Side-chain edits in a nanobody against a Brachyspira hampsonii DUF2262 protein

A helical tryptophan, with a glutamate beside it, marks the site studied here on the DUF2262 domain-containing protein of Brachyspira hampsonii. The binder is a 121-residue nanobody. All structures and outcomes are computed predictions, and none has been checked by experiment.

Target: MNIKKTVTDFLIDKQCLELAQEWVITNEQIDENTYKNQSGELITIPIKEEDFFNAIYIDTILIDFDEDETRPDTTLHILFEPDYFKHHSLIIYIDGERNIEYGDIAG

Starting nanobody: EVQLVESGGGTVQPGGSLRLSCEVSGTIVSSNPMGWDRQAPGKQRELVATIFSKGFTAYADSVKGRFAISRDKDKNTVYLEMNNLKPEDTAVYYCDVHTFDSSSGTWKRSWGQGTQVTVSS

Structure prediction before any mutation:
């Protein structure tokens, strides 16, 4: 499994760029199109697609070996730099049949 | 043209519960990020809870596990269920919405008039 491609495909499929913009605008507004995140970084709306995908990093990979095949086999915690999600991570669950589920936003 | 009307505030004892409502007109609650802010006397307004267009929620650390934001698309209403209330939750609670203004290309934030919540010992 190519983890980078898996994450990228999931983020496109679930329209996470659009979601990121909703989160960014709940931050402190500096001017008409610019917001300051909790770390003091400036983010301009709209977020360019290239910038969004270049900001991704995988914070945590959890692998769960379980006798119950209904539980996720792999859990990915995705973060961004600059931070678009107010210290929250995106969580991707990948089950034993390699079905990919959008799990939650956690922080 | 966007109007928000909060209700459901009141006085409760510590450990009590309240449910705030925010009736919205001029926009659709499920199409926009919406939230609750609060302001206690002499303090800065703080974000309490947000519900995003896709239904994800976020909370201030001080209220996690005690407060729950939700919405009812049919009534165009957003709710804040507040449980295990503490004296420090005493504040005026404001409902807000962010809407995209296509003519200017910017997001606009609108607020209601607020509803008082008092938690007295």
């Amino acid at each position: 499994m190519n983890i980078k491609k898996t994450v990228t495909d999931f983020l496109i499929d679930k329209q996470c760029l659009e979601l990121a913009q909703e989160w960014v605008i709940t931050n402190e507004q500096i001017d008409e199109n610019t917001y300051k995140n909790q770390s003091g970084e400036l983010i301009t709306i709209p977020i360019k697609e290239e910038d969004f995908f270049n900001a991704i990093y995988i914070d945590t990979i959890l692998i769960d070996f379980d006798e119950d095949e209904t539980r996720p086999d792999t859990t990915l915690h995705i973060l961004f730099e600059p931070d678009y999600f107010k210290h929250h991570s995106l969580i991707i669950y990948i089950d034993g049949e390699r079905n990919i589920e959008y799990g939650d936003i956690a922080g | 043209e966007v109007q928000l009307v909060e209700s459901g505030g009141g006085t409760v004892q510590p450990g009590g519960s309240l449910r705030l409502s925010c009736e919205v007109s001029g926009t659709i609650v499920s199409s926009n990020p919406m939230g609750w802010d609060r302001q206690a006397p002499g303090k800065q307004r703080e974000l309490v809870a947000t519900i995003f267009s896709k239904g994800f929620t976020a909370y201030a650390d001080s209220v996690k596990g005690r407060f729950a934001i939700s919405r009812d698309k049919d009534k165009n209403t957003v709710y804040l269920e507040m449980n295990n209330l503490k004296p420090e939750d005493t504040a005026v609670y404001y409902c807000d919405v962010h809407t995209f203004d296509s003519s200017s290309g910017t997001w606009k934030r609108s607020w209601g008039q607020g509803t008082q919540v008092t938690v007295s010992s």

Numbering is sequential along each chain and follows no antibody scheme. Every edit is in the nanobody, and each mutant is built on and compared with the baseline, the best design so far.

(1) With p.Lys54Arg in CDR2, predicted affinity is maintained. Lysine hydrogen-bonds to target Gln15, whereas arginine packs against that residue and bonds to the backbone of Lys14 and Gln15. The added contacts bring no clear gain, and the baseline stands.

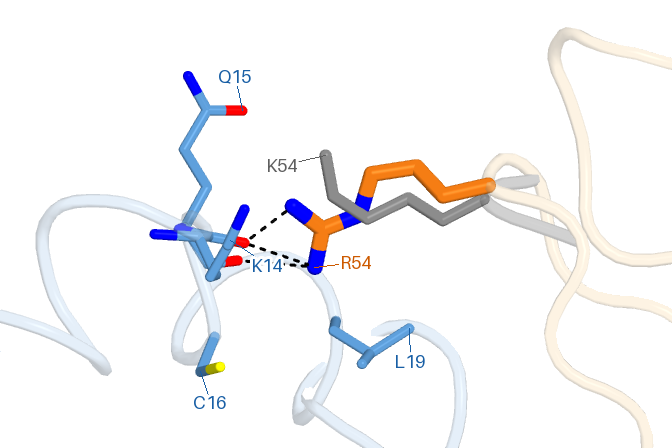
The p.Lys54Arg edit near target Lys14, Gln15 and Leu19, with the old side chain gray, the new one orange and target residues blue. These views use one predicted model apiece and draw its polar contacts as dashes; the discussion ignores those that don't recur across predictions.

(2) By the model's reckoning, the CDR2 mutant carrying p.Phe52Ile and p.Phe56Ser binds about as well as the baseline. Position 52 keeps target Trp23 but loses Glu22, and position 56 trades Leu19 and Ile105 for Trp23. New contacts, including a backbone hydrogen bond from binder Thr57 to target His88, may compensate. Neither edit is kept.

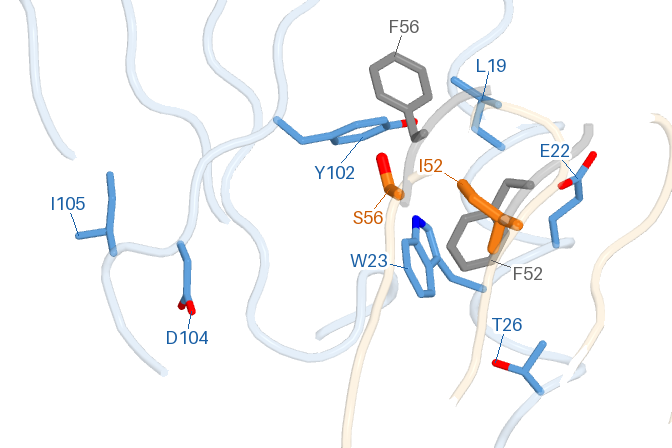
Edits p.Phe52Ile and p.Phe56Ser near target Leu19, Glu22, Trp23 and Ile105.

(3) Relative to the baseline, p.Ser53Thr in CDR2 and p.Thr99Ile in CDR3 are predicted to make a better binder. Threonine preserves serine's hydrogen bonding to target Glu22 and adds packing, plausibly through its methyl group. Position 99 has no lasting target contact before or after, but its share cannot be separated. Both edits are carried forward.

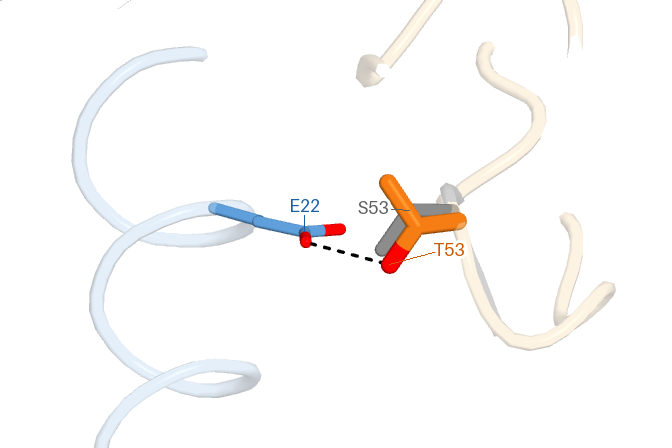
The p.Ser53Thr edit beside target Glu22.

(4) With p.Phe56Pro, predicted affinity worsens. Phenylalanine lies against target Leu19, Asp104 and Ile105, while the mutant cannot be placed reliably. Since serine was tolerated in mutant 2, proline's constraint on the backbone may matter more than the lost ring. The edit is dropped.

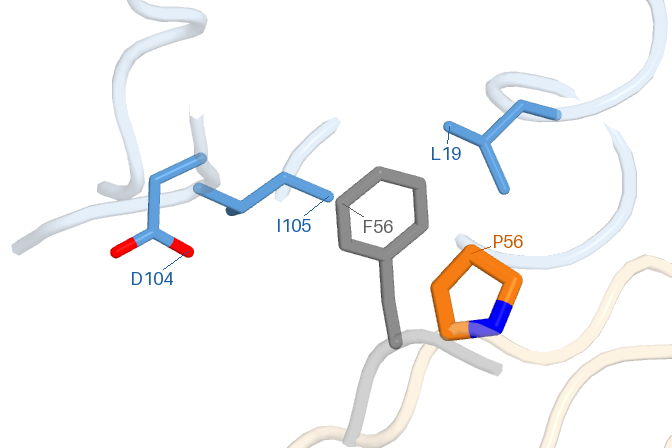
The p.Phe56Pro edit near target Leu19, Asp104 and Ile105.

(5) In the model, the CDR2 mutant p.Ala58Asp binds far more strongly than the baseline. Aspartate retains alanine's packing on target Trp23 and adds a hydrogen bond to His88. A short carboxylate suits a histidine partner, and nearby target Lys86 may also favor the negative charge. This mutant becomes the baseline.

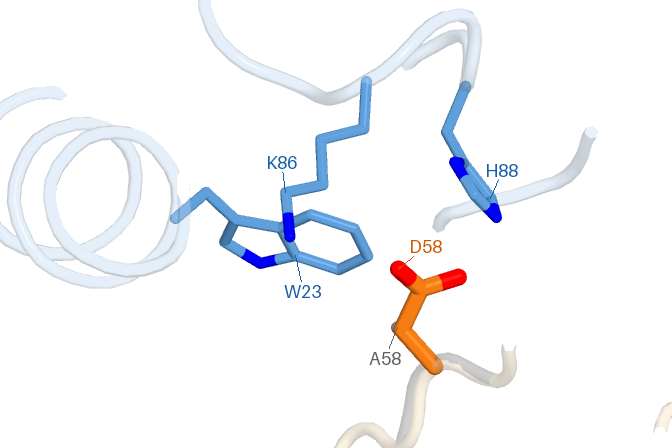
The p.Ala58Asp edit with target Trp23, Lys86 and His88.

(6) Together, p.Thr53Leu and p.Thr57Val in CDR2 make a poorer predicted binder. Leucine still rests on target Glu22, but the hydrogen bonding is gone, while position 57 only grazes Trp23 in either form. Losing the polar partner for the glutamate is the likelier cause. Both edits are discarded.

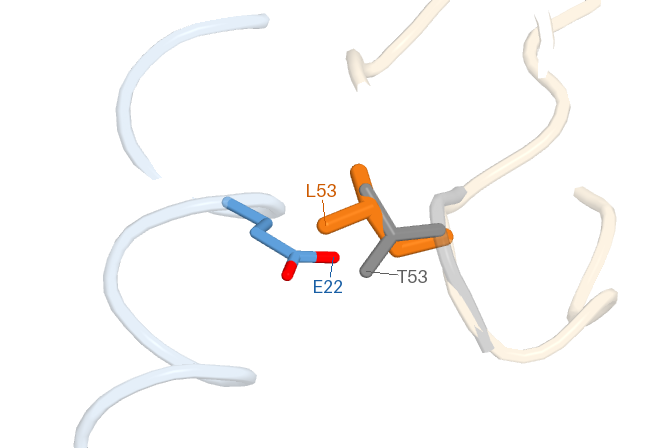
The p.Thr53Leu edit beside target Glu22.

(7) With p.Phe52Leu and p.Phe56Lys, predicted affinity falls sharply. Leu52 holds target Glu22 and Trp23 but loses Thr26, and Lys56 leaves Leu19 and Ile105 for Trp23 and Tyr102. A charge may suit that hydrophobic patch poorly, although the contacts do not fully explain the contrast with mutant 2. The baseline is unchanged.

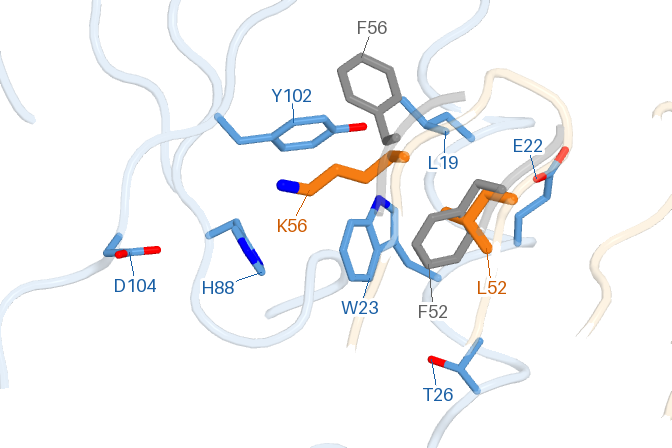
Edits p.Phe52Leu and p.Phe56Lys near target Leu19, Trp23, Thr26 and Tyr102.

(8) The CDR3 mutant with p.His98Tyr and p.Trp107Tyr is modelled as roughly equal to the baseline. Both tyrosines keep the packing on target Ile25, with Tyr98 also reaching Thr26 and Tyr107 reaching Ile45. This surface appears to accept different aromatic rings. Neither edit is adopted.

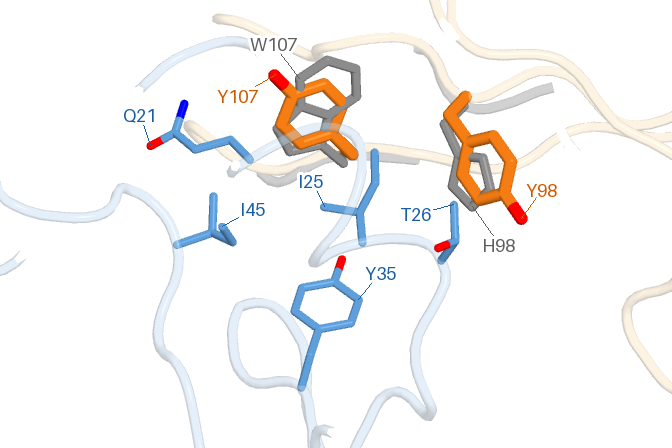
Edits p.His98Tyr and p.Trp107Tyr around target Ile25, Thr26 and Ile45.

(9) Relative to the baseline, p.Phe52His is predicted to make a much poorer binder. Phenylalanine spans target Glu22, Trp23 and Thr26, whereas histidine meets only Trp23. Isoleucine was equally limited in mutant 2 without overall loss, so histidine's polarity may be the problem. Phenylalanine stays.

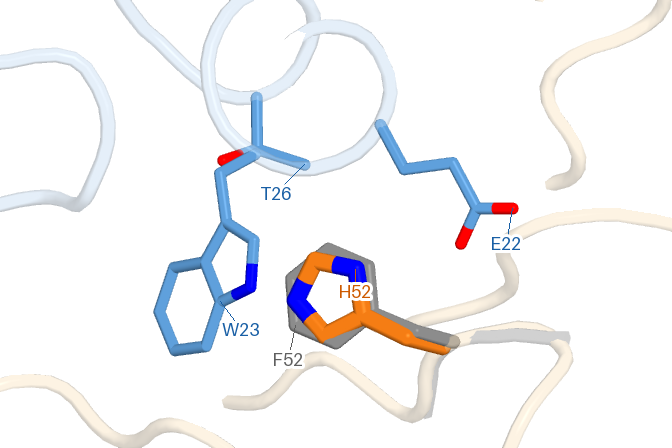
The p.Phe52His edit with target Glu22, Trp23 and Thr26.

(10) With p.Ser104Thr in CDR3, predicted affinity holds steady. Both residues merely brush target Glu32, so the extra methyl group probably has little to pack against. The edit is not kept.

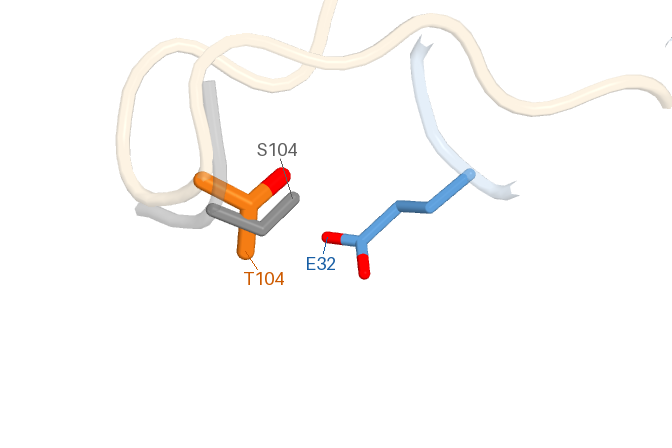
The p.Ser104Thr edit near target Glu32.

(11) By the model's reckoning, the mutant with p.Pro33Glu in CDR1 and p.Asp58Thr binds far more weakly. No dependable complex emerges. Pro33 packs against target Glu22, where a glutamate could be repelled, and threonine removes the carboxylate that bonds to target His88. Either could be responsible, and both are dropped.

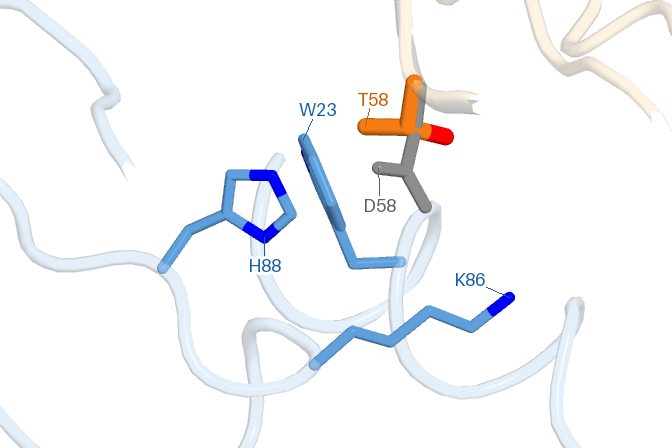
The p.Asp58Thr edit near target Trp23, Lys86 and His88, with the mutant overlaid on the baseline pose.

(12) Combining p.Thr106Asn and p.Trp107Thr in CDR3 makes a poorer predicted binder. Position 106 exchanges packing on target Glu32 for a hydrogen bond, and position 107 leaves Ile25 to bond and pack with Tyr35. The polar contacts seemingly fail to replace a large ring on a hydrophobic surface. The baseline stands.

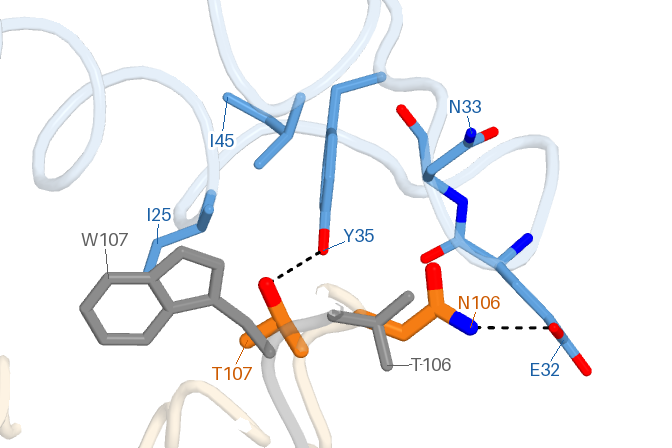
Edits p.Thr106Asn and p.Trp107Thr near target Ile25, Glu32 and Tyr35.

(13) With p.Ser104Leu and p.Trp107Thr, predicted affinity drops steeply. Leucine loses serine's faint contact with target Glu32, while Thr107 touches Ile25 and hydrogen-bonds to Tyr35. Binder Phe56 also shifts off target Leu19. Tryptophan's removal is shared with mutant 12, which implicates it without isolating it. Neither edit is retained.

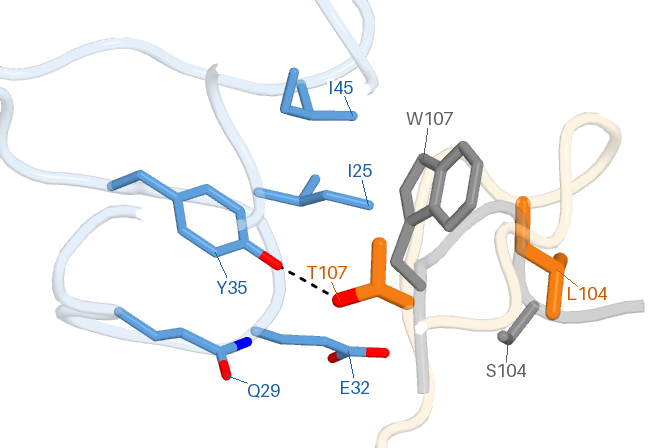
Edits p.Ser104Leu and p.Trp107Thr near target Ile25, Glu32 and Tyr35.

(14) The mutant with p.Asp58Ala and p.Thr106Pro is computed to bind far more weakly than the baseline. Its placement is uncertain. Alanine undoes the edit that supplied the bond to target His88, and proline may distort CDR3 where threonine meets target Glu32. Both edits are discarded.

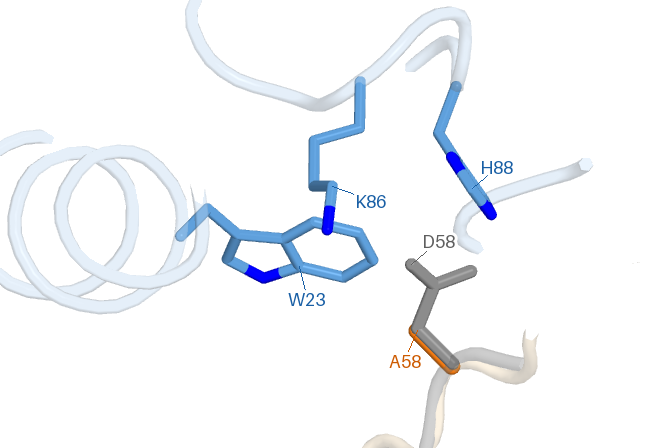
The p.Asp58Ala edit with target Trp23, Lys86 and His88.

(15) Relative to the baseline, p.Phe52Gln makes a much poorer predicted binder. The model finds no trustworthy arrangement to replace phenylalanine's packing on target Glu22, Trp23 and Thr26. As with histidine, a polar side chain appears ill suited to covering the tryptophan. The edit is dropped.

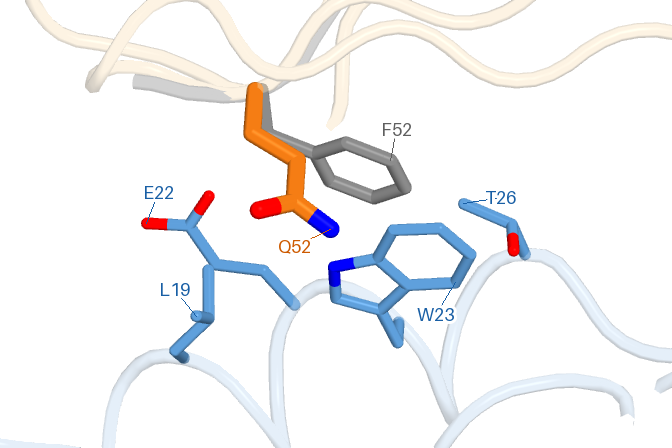
The p.Phe52Gln edit near target Glu22, Trp23 and Thr26, superimposed on the baseline pose.

(16) With p.Lys54Arg and p.His98Ile, predicted affinity improves. Lysine only skims target Lys14 and Gln15 in this baseline, whereas arginine bonds to their backbone and packs on Leu19. Ile98 extends histidine's packing from target Ile25 to Thr26, and binder Arg109 gains a bond to the Thr26 backbone. Arginine alone was neutral on an earlier baseline, so the gain may come from isoleucine or from the combination. Both edits are carried forward.

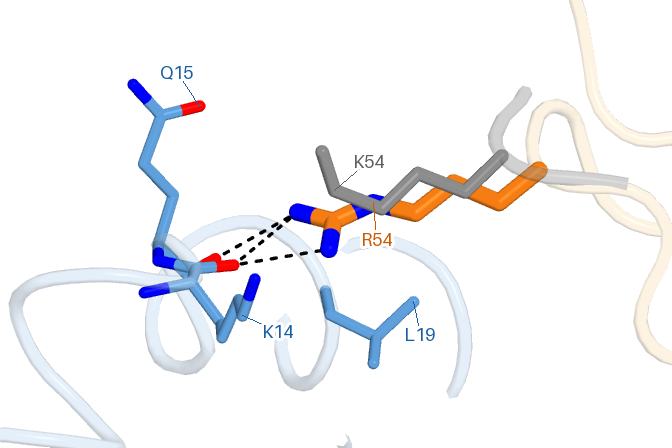
The p.Lys54Arg edit with target Lys14, Gln15 and Leu19.

(17) In the model, the p.Arg54Leu mutant binds more weakly than the baseline. Leucine has no side-chain donor for the backbone of target Lys14 and Gln15, and it scarcely reaches Leu19. This position appears to need length and hydrogen-bond donors. Arginine stays.

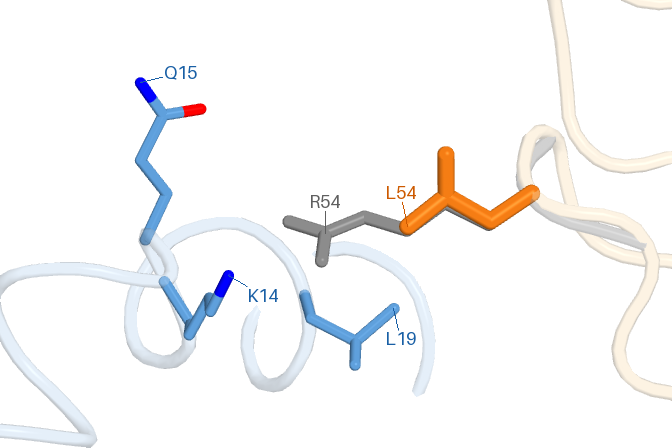
The p.Arg54Leu edit with target Lys14, Gln15 and Leu19.

(18) Together, p.Asp58Asn and p.Thr106Asn are predicted to make a much poorer binder. Asn58 keeps the contacts with target Trp23 and His88, and Asn106 adds a hydrogen bond to Glu32, although binder Arg109 loses its bond to target Thr26. These contacts hardly explain so large a loss. The missing charge at position 58 may matter, but Asn106 also appeared in the weaker mutant 12. Neither edit is kept.

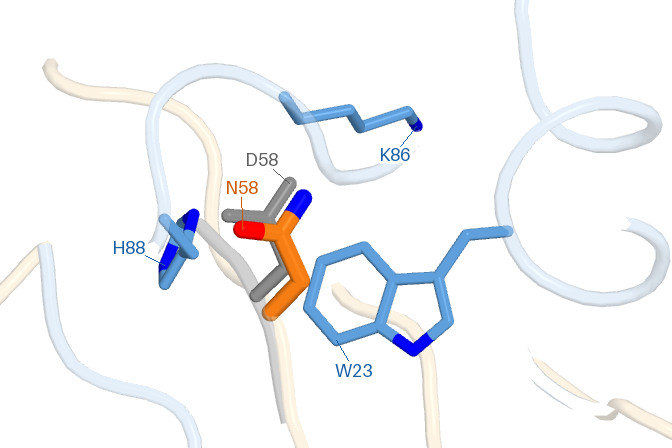
The p.Asp58Asn edit with target Trp23, Lys86 and His88.

The best design overall is mutant 16, which carries p.Ser53Thr, p.Lys54Arg, p.Ala58Asp, p.His98Ile and p.Thr99Ile. It is predicted to bind far better than the starting nanobody, with a confidently modelled interface.

Final nanobody: EVQLVESGGGTVQPGGSLRLSCEVSGTIVSSNPMGWDRQAPGKQRELVATIFTRGFTDYADSVKGRFAISRDKDKNTVYLEMNNLKPEDTAVYYCDVIIFDSSSGTWKRSWGQGTQVTVSS

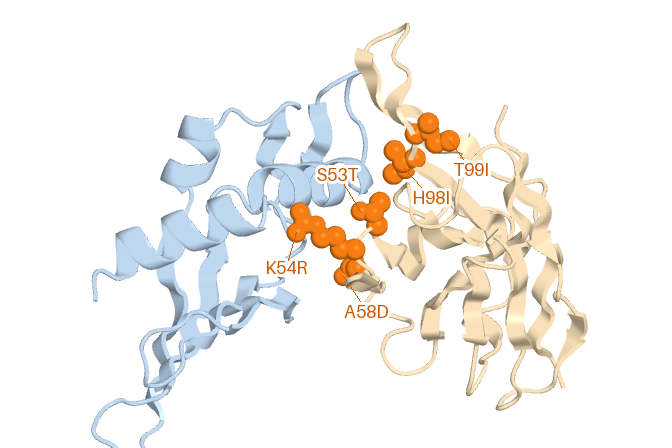
The whole final complex, with the target pale blue, the nanobody pale orange and side chains that differ from the start as orange spheres.

The predictions favor a binder that covers the target helix around Trp23 with hydrophobic side chains and anchors the edges with polar ones. In CDR2, that means phenylalanines at 52 and 56, a small hydroxyl residue at 53 for target Glu22, and a long donor such as arginine at 54 for the target backbone at Lys14 and Gln15. Aspartate at 58, facing target His88, gives the clearest single gain. Binder Pro33 rests on target Glu22, while in CDR3, isoleucine at 98 and a large aromatic residue at 107 cover target Ile25, with Thr106 against Glu32.

The predictions disfavor polar residues at binder position 52, leucine at 54 and proline at 56. On the less direct evidence of paired edits, they also disfavor losing the hydroxyl at 53, the charge at 58 or the ring at 107. An added hydrogen bond does not by itself ensure better predicted binding.